The surface that this nanobody covered on its target, nitrogen regulatory protein PII from Spirochaetaceae, was built from two helices and their neighboring loops. One helix presented Glu15, Asp16, Asp19, Arg20 and Gln22, and the other Glu76, Gln79 and Leu80. The loops added Ala12, Val13, Phe81 and Glu84, making a largely acidic face with some hydrophobic ground.

Target sequence: MQQRIEIILNQAVEEDLFDRFQAHNVGTRYTKIAPAFGKGRSGERHGDHIWPEENLVLIMYCSTEEGERIIQAAREVKQLFPNEGIKLYTMPAENIQL

Starting nanobody: QVQLVESGGGLVQAGASLRLSCAASGSILTFRNSSIGWYRQAPGKQRELVAAIDNGDGSTNYADSVKGRFTISRDRAKNMVYLQMNSLKPEDTAVYYCNFKKEGKRLYYESWGQGTQVTVSS

The two are predicted to dock like this:
């Protein structure tokens, strides 16, 4: 079964996130949307939670096992930089053969 | 948050050996653009570098006062960092701190352990 993982992140942590992907041997296939802009809902808001001119979105489709390693990679970055915006969403995905 | 916990300190005679250990929470020793190492602080003195490993290329750096006597090593699988201290001198008496540094593109992270006391009597 596949899932879709969507990660919204500040570009400041992009290199570190991909370094962790490499360390876990995941994230080799992705779609990147940059720049991305938005407004967050967390605590103190300054117009948005993620700086609008420096965000990006990663979209990945993966197995449950690969998804667990992607999430772990993201957690490792968040552990070092807890105040930087990294948001991760997952949802079920059906792979339709064409 | 990265937690660093030192152990292995104690009271020893001059000429003796000690091995310090630092247990890290998480897989921090695999981060590129980072270093892991030991600093020490004697009473009334500034904290100074003792030894460090660059986690990217594995290169080591030692203070001149400890070269040839101290050896830093790590076990990346166990998230452990070690300092082998041989031929200890009274001048080595200090609190020894484990330290992790990570530089990102525009970000900096640093964590310190609580320290372990090393006392070398003459």
């Amino acid at each position: 079964m596949q899932q879709r993982i969507e990660i919204i992140l500040n570009q400041a942590v992009e290199e570190d996130l991909f370094d962790r992907f490499q360390a876990h041997n995941v994230g080799t296939r992705y779609t990147k949307i940059a720049p991305a802009f938005g407004k967050g809902r967390s605590g103190e808001r300054h117009g948005d939670h993620i700086w609008p001119e420096e965000n990006l979105v990663l979209i990945m489709y993966c197995s449950t096992e690969e998804g667990e390693r992607i999430i772990q990679a993201a957690r490792e970055v968040k552990q070092l930089f807890p105040n930087e915006g990294i948001k991760l969403y997952t949802m079920p995905a059906e792979n339709i053969q064409l | 948050q990265v937690q660093l916990v030192e152990s292995g300190g104690g009271l020893v005679q001059a000429g003796a050996s000690l091995r310090l250990s630092c247990a890290a929470s998480g897989s921090i020793l695999t981060f590129r653009n980072s270093s892991i190492g030991w600093y020490r602080q004697a009473p009334g003195k500034q904290r100074e570098l003792v030894a460090a490993i660059d986690n990217g290329d594995g290169s080591t750096n030692y203070a001149d006062s400890v070269k040839g006597r101290f050896t830093i090593s790590r076990d990346r699988a166990k998230n452990m960092v070690y300092l082998q201290m041989n031929s200890l001198k009274p001048e080595d008496t200090a609190v020894y701190y484990c330290n992790f540094k990570k530089e990102g593109k525009r970000l900096y992270y640093e964590s310190w352990g609580q320290g372990t006391q090393v006392t070398v009597s003459s």

The nanobody reached this surface mainly through its CDR1 and CDR3 loops. Residues are numbered sequentially along each chain, not by an antibody scheme. All structures and binding effects here were predicted by computer, and none was measured at the bench. Each design made one or two swaps in the incumbent, the best nanobody up to that point, and was compared with it.

## Design 1: F31Y

The binder's Phe31, in CDR1, lay against the target's Arg20, Glu76 and Leu80. With F31Y adding a hydroxyl to its ring, the modelled interface was essentially unchanged, and the starting nanobody remained the incumbent. Tyr31 kept Arg20 and Leu80 but not Glu76. Elsewhere, the binder's Arg32 gained a hydrogen bond to Gln22 while its Phe100 left Leu80, so gains and losses may have cancelled.

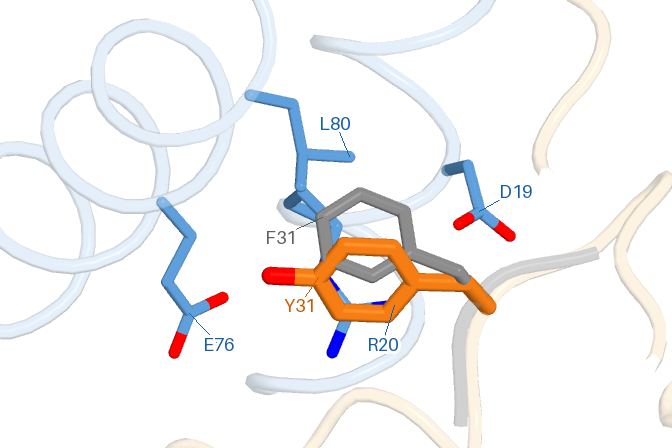
F31Y beside the target's Asp19, Arg20, Glu76 and Leu80, with the old side chain in gray, the new one in orange and target residues in blue. Each close-up shows one of several predicted models, with close polar atoms joined by dashes; the text follows the consensus of the predictions, so the two can differ.

## Design 2: K105R

K105R exchanged one positive side chain for another in CDR3, where Lys105 only grazed the target's Ala12 and Glu15. The modelled interface held level, and the swap was not kept. Arg105 brushed those residues and Gln11, probably too lightly to matter.

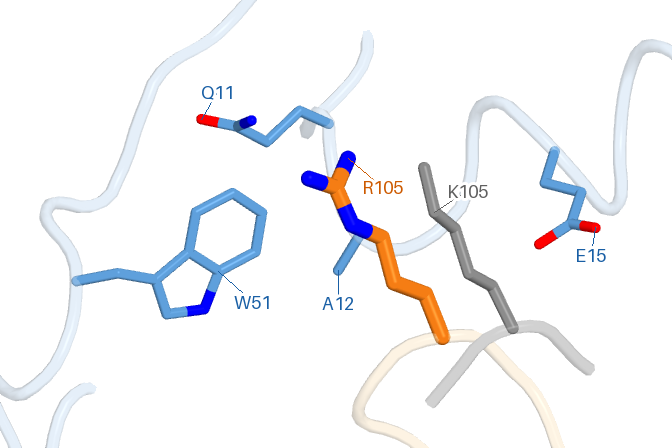
K105R near the target's Gln11, Ala12, Glu15 and Trp51.

## Design 3: R106G and Y109S

Two CDR3 side chains shrank together: Arg106, which rested on the target's Ala12, and Tyr109, which covered Leu80 and Phe81. The pair made no real difference to the modelled interface and was set aside. Gly106 had no stable contact, but Ser109 still met Phe81 and hydrogen-bonded to the Leu80 backbone, and the binder's Ser25 bonded to Gln79. These polar contacts may have offset the lost packing.

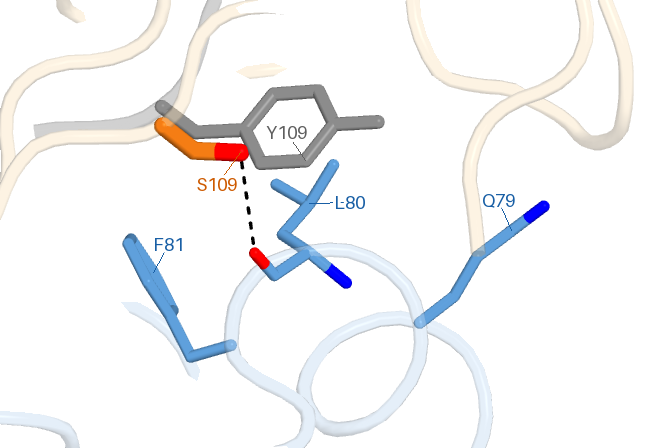
Y109S with the target's Gln79, Leu80 and Phe81.

## Design 4: K102Y

Lys102 in CDR3 formed a salt bridge with the target's Asp16 and leaned on Leu80. K102Y replaced its charged chain with a phenol ring. The modelled interface improved, and this design became the incumbent.

Tyr102 hydrogen-bonded to Asp16 while packing against Asp16, Leu80 and Phe81. Tyrosine probably suited this boundary between acidic and hydrophobic surface because it could serve both. Elsewhere, the binder's Lys105 settled onto Glu15 and its Gln1 formed a backbone-to-backbone hydrogen bond with Gln79, while Arg32 lost its packing on Asp19 and Phe100 its packing on Leu80.

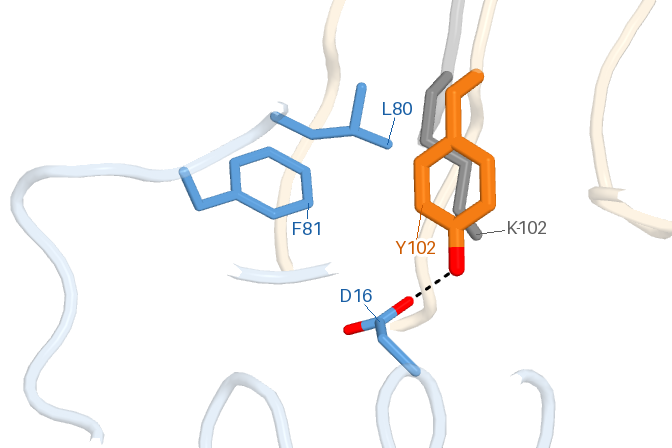
K102Y with the target's Asp16, Leu80 and Phe81.

## Design 5: F31Y and G104S

F31Y was tried on the new incumbent, where Phe31 still touched the target's Arg20, Glu76 and Leu80. It came with G104S, at a CDR3 glycine that hardly reached Asp16. Together they improved the modelled interface, and both were carried forward.

Tyr31 packed on Arg20 and Leu80 and hydrogen-bonded to the Glu76 backbone, while Ser104 bonded to Asp16. The binder's Lys105 also gained a backbone hydrogen bond to Glu15, and its Leu107 met Val13. Either new hydroxyl could have helped. F31Y alone had been neutral, but in a different background, so the credit could not be assigned.

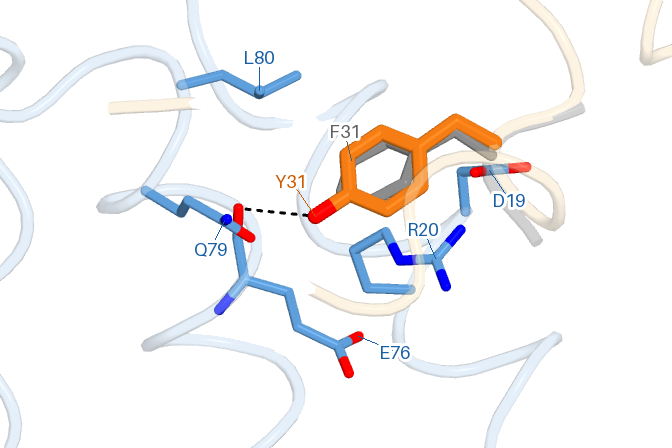
F31Y among the target's Asp19, Arg20, Glu76, Gln79 and Leu80.

## Design 6: Y31R

Y31R put arginine in place of the CDR1 ring that sat on the target's Arg20 and Leu80 and bonded to the Glu76 backbone. The modelled interface deteriorated sharply, so Tyr31 stayed. No reliable binding pose emerged, leaving no contacts to read. Plausibly the site needed a flat ring, and a positive charge beside Arg20 was unwelcome despite the acids nearby.

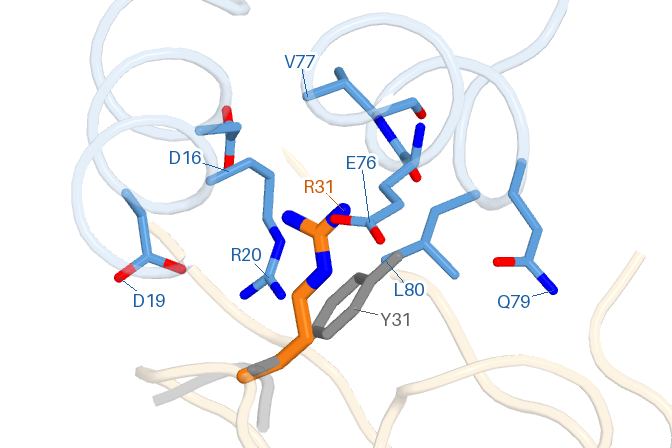
Y31R laid onto the earlier design's pose, near target residues including Arg20, Glu76 and Leu80.

## Design 7: Y108S

Tyr108 in CDR3 made only glancing contact with the target's Phe81. After Y108S removed the ring, the modelled interface was much as before, and the incumbent stood. Ser108 skimmed Phe81 too, suggesting that the ring had contributed little.

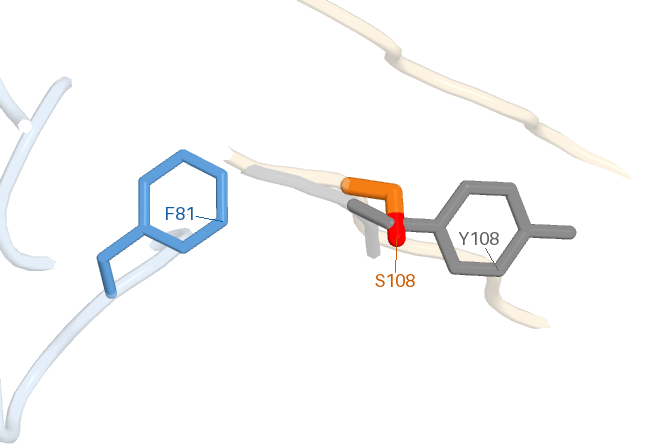
Y108S beside the target's Phe81.

## Design 8: Y102M

The binder's Tyr102 hydrogen-bonded to the target's Asp16 and packed there and on Leu80 and Phe81. Y102M substituted a flexible hydrophobic chain. A steep deterioration of the modelled interface followed, and the swap was dropped. The nanobody could not be placed with confidence. Unlike both lysine and tyrosine, methionine had no hydrogen-bond donor to offer Asp16, which may explain the loss.

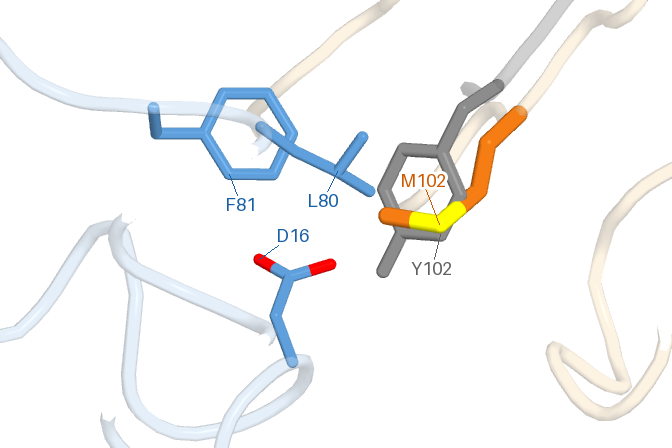
Y102M with the target's Asp16, Leu80 and Phe81.

## Design 9: K105R

K105R returned in a changed setting, since the binder's Lys105 now packed on the target's Glu15 and bonded to it through the backbone. The modelled interface neither improved nor deteriorated, and lysine was retained. Arg105 preserved both interactions and added a salt bridge to Glu15. Exposed ion pairs often earn little because water already satisfies both charges, and that may have applied here.

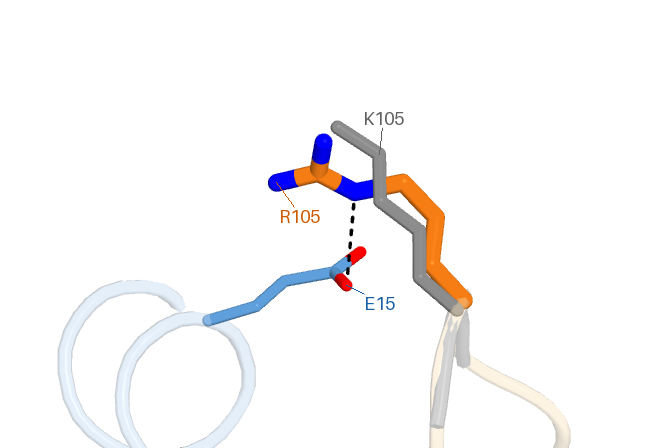
K105R next to the target's Glu15.

## Design 10: Y102G

Y102G stripped away the CDR3 side chain that spanned the target's Asp16, Leu80 and Phe81. The modelled interface deteriorated severely, and the incumbent kept its tyrosine. The prediction gave no trustworthy pose. Glycine could supply neither the packing nor a side-chain partner for Asp16, and it may also have loosened the loop.

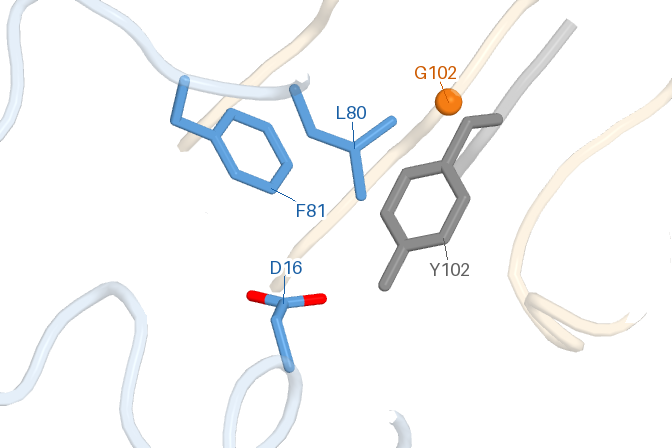
Y102G with the target's Asp16, Leu80 and Phe81.

## Design 11: L107D

Leu107 in CDR3 rested on the target's Val13 and Phe81. L107D introduced a shorter, negatively charged side chain, and the modelled interface deteriorated, leaving the incumbent in place. Asp107 still touched Phe81 but lost Val13 and pressed against the target's Asp16. Repulsion between the carboxylates, along with weaker hydrophobic contact, was the likely cost.

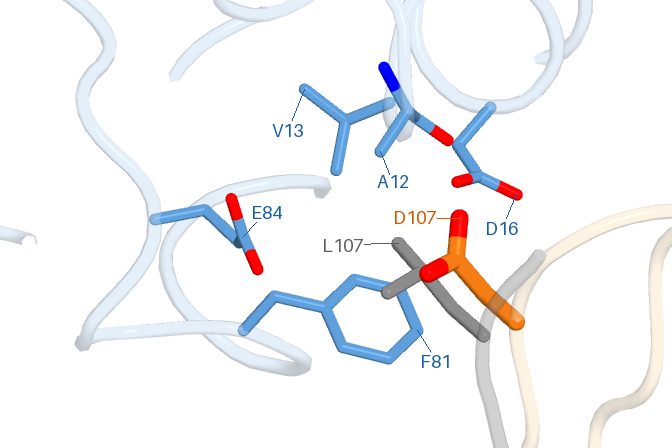
L107D among the target's Ala12, Val13, Asp16, Phe81 and Glu84.

## Design 12: L107M

L107M gave the same binder position, with its leucine on the target's Val13 and Phe81, a longer, unbranched chain. This time the modelled interface improved, and the design took over as incumbent. Met107 held both contacts and extended to Ala12, Asp16 and Glu84. Its reach and flexibility probably let it fill the space more fully without bringing a charge near the acids.

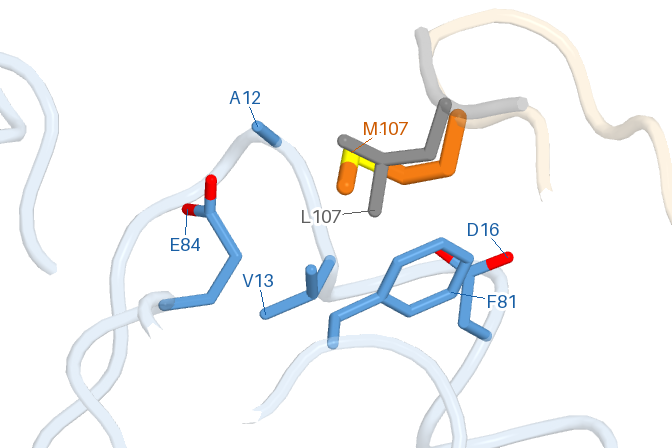
L107M among the target's Ala12, Val13, Asp16, Phe81 and Glu84.

## Design 13: K105Y

The binder's Lys105 lay along the target's Glu15 and made a backbone hydrogen bond to it. With K105Y, the modelled interface deteriorated, and the swap was discarded. Tyr105 kept the backbone bond but lost the packing. Since lysine and arginine had performed alike, a flexible, positive chain seemed the better match for this glutamate.

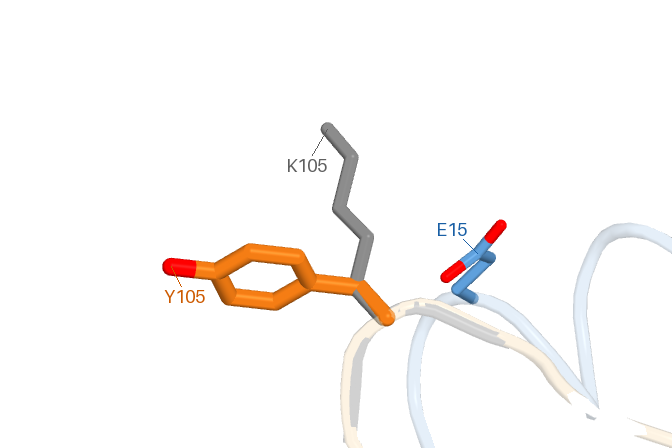
K105Y next to the target's Glu15.

## Design 14: Y31F and R106G

Y31F removed the hydroxyl from the CDR1 residue that packed on the target's Arg20 and Leu80 and bonded to the Glu76 backbone. R106G removed the CDR3 side chain lying on Ala12. The combination caused the modelled interface to deteriorate, and neither swap was kept.

Phe31 packed on Arg20, Glu76 and Leu80 without the hydrogen bond, and Gly106 merely brushed Ala12 and Glu15. A new bond from the binder's Ser25 to Gln79 evidently did not compensate. Either swap, or both, could have been responsible.

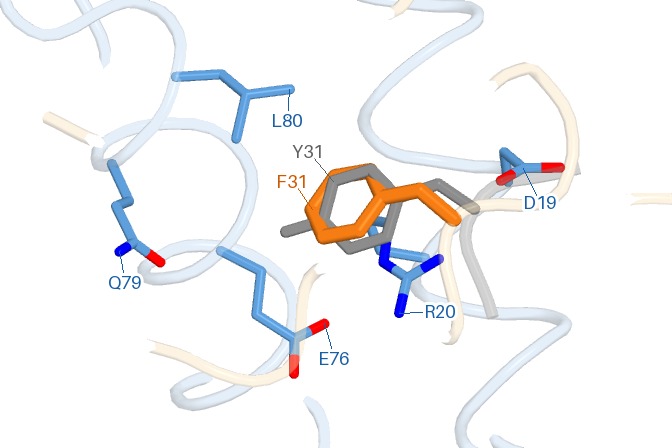
Y31F among the target's Asp19, Arg20, Glu76, Gln79 and Leu80.

## Design 15: S35T

S35T added a methyl group to Ser35, a CDR1 residue with no lasting target contact. The modelled interface stayed about the same, and serine remained. Thr35 did not engage the target either, which probably explained the indifference.

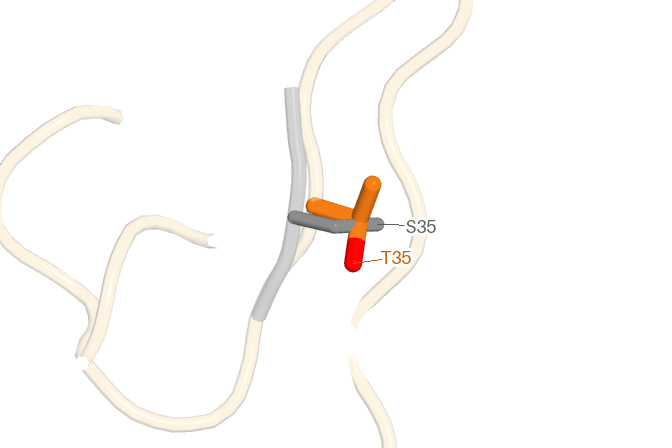
S35T, with no target residue close enough to be drawn.

## Design 16: T30I

Thr30 in CDR1 hydrogen-bonded to the target's Arg20 through both backbone and side chain. T30I kept the branched shape but exchanged the hydroxyl for hydrocarbon. The result was an improved modelled interface and a new incumbent.

Ile30 retained the backbone bond and packed on Arg20 and Glu76. Charged side chains have nonpolar stems, and covering these may have been worth more than an exposed hydrogen bond. Nearby, the binder's Tyr31 packed on Glu76 and its Arg32 on Asp19, while Ser27 made a backbone hydrogen bond to Gln79 as Gln1 lost its backbone-to-backbone one.

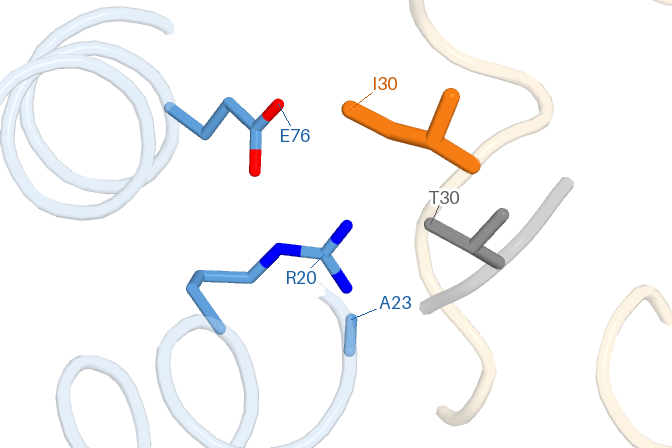
T30I with the target's Arg20, Ala23 and Glu76.

## Design 17: Y109L

Y109L put an aliphatic side chain where the CDR3 ring of Tyr109 met the target's Leu80 and Phe81. No appreciable change appeared in the modelled interface, so tyrosine stayed. Leu109 packed on the same residues, suggesting that this contact did not depend on an aromatic ring.

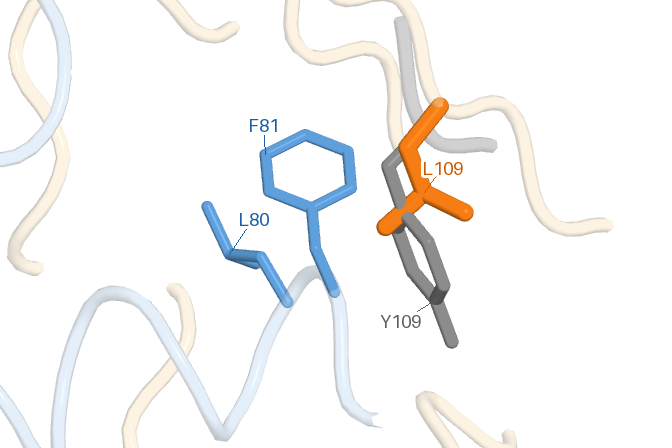
Y109L with the target's Leu80 and Phe81.

## Design 18: Y108E

Y108E placed a negative charge at the binder's Tyr108, which only skimmed the target's Phe81. The modelled interface deteriorated greatly, and the incumbent was retained. Glu108 had no stable target contact, so the contacts did not explain the drop. Serine had been tolerated here, which pointed away from the missing ring and perhaps toward repulsion from the acidic face or a disturbed loop.

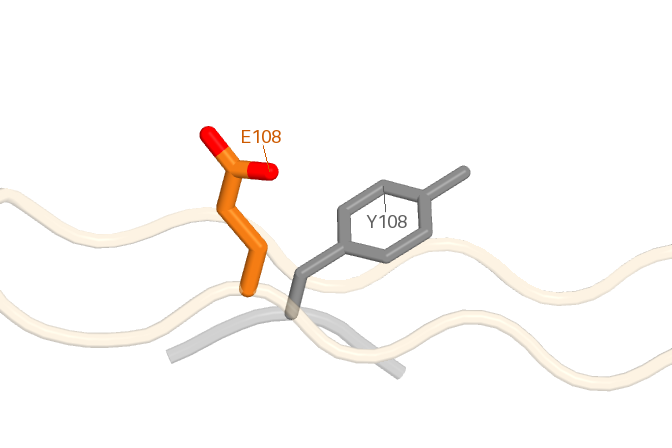
Y108E, with no target residue near enough to be drawn.

## The final nanobody and what the target wanted

The best overall was design 16, carrying T30I, F31Y, K102Y, G104S and L107M. Its modelled interface was greatly improved over the starting one, although the predicted pose was only moderately confident.

Final nanobody: QVQLVESGGGLVQAGASLRLSCAASGSILIYRNSSIGWYRQAPGKQRELVAAIDNGDGSTNYADSVKGRFTISRDRAKNMVYLQMNSLKPEDTAVYYCNFKYESKRMYYESWGQGTQVTVSS

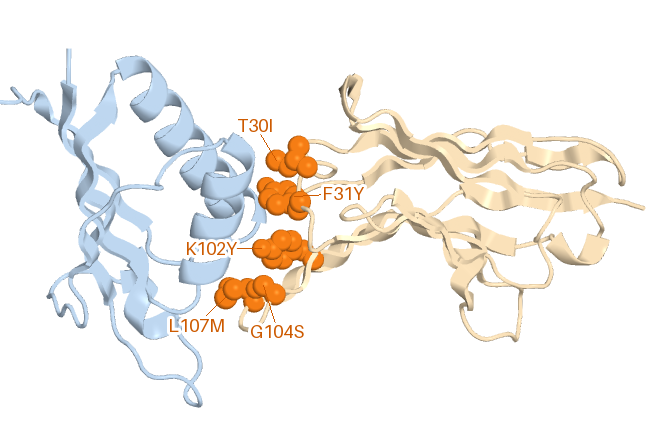
The whole final complex, with the target in pale blue, the binder in pale orange and the side chains that differ from the start as orange spheres.

In CDR3, the predictions favored a residue at 102 that could both donate a hydrogen bond to the target's Asp16 and pack on Leu80 and Phe81, with tyrosine the best tried. They favored a long, uncharged chain at 107 to cover Ala12, Val13 and Phe81, and lysine or arginine at 105 beside Glu15. Ser104 offered Asp16 another hydrogen bond, though its benefit was never isolated. Position 109 accepted either tyrosine or leucine against Leu80 and Phe81.

In CDR1, they favored a branched hydrophobic residue at 30 against the target's Arg20 and Glu76, and an aromatic ring at 31 over Arg20 and Leu80. In the final model, Tyr31 also bonded to Gln79 and the Glu76 backbone. The binder's Arg32, never swapped, paired with Asp19 and bonded to Gln22.

The predictions argued against acidic residues at binder positions 107 and 108, arginine at 31, tyrosine at 105, and methionine or glycine at 102. On this charged face they tended to reward fuller packing with a polar partner kept for Asp16, while an extra salt bridge to Glu15 brought no clear gain.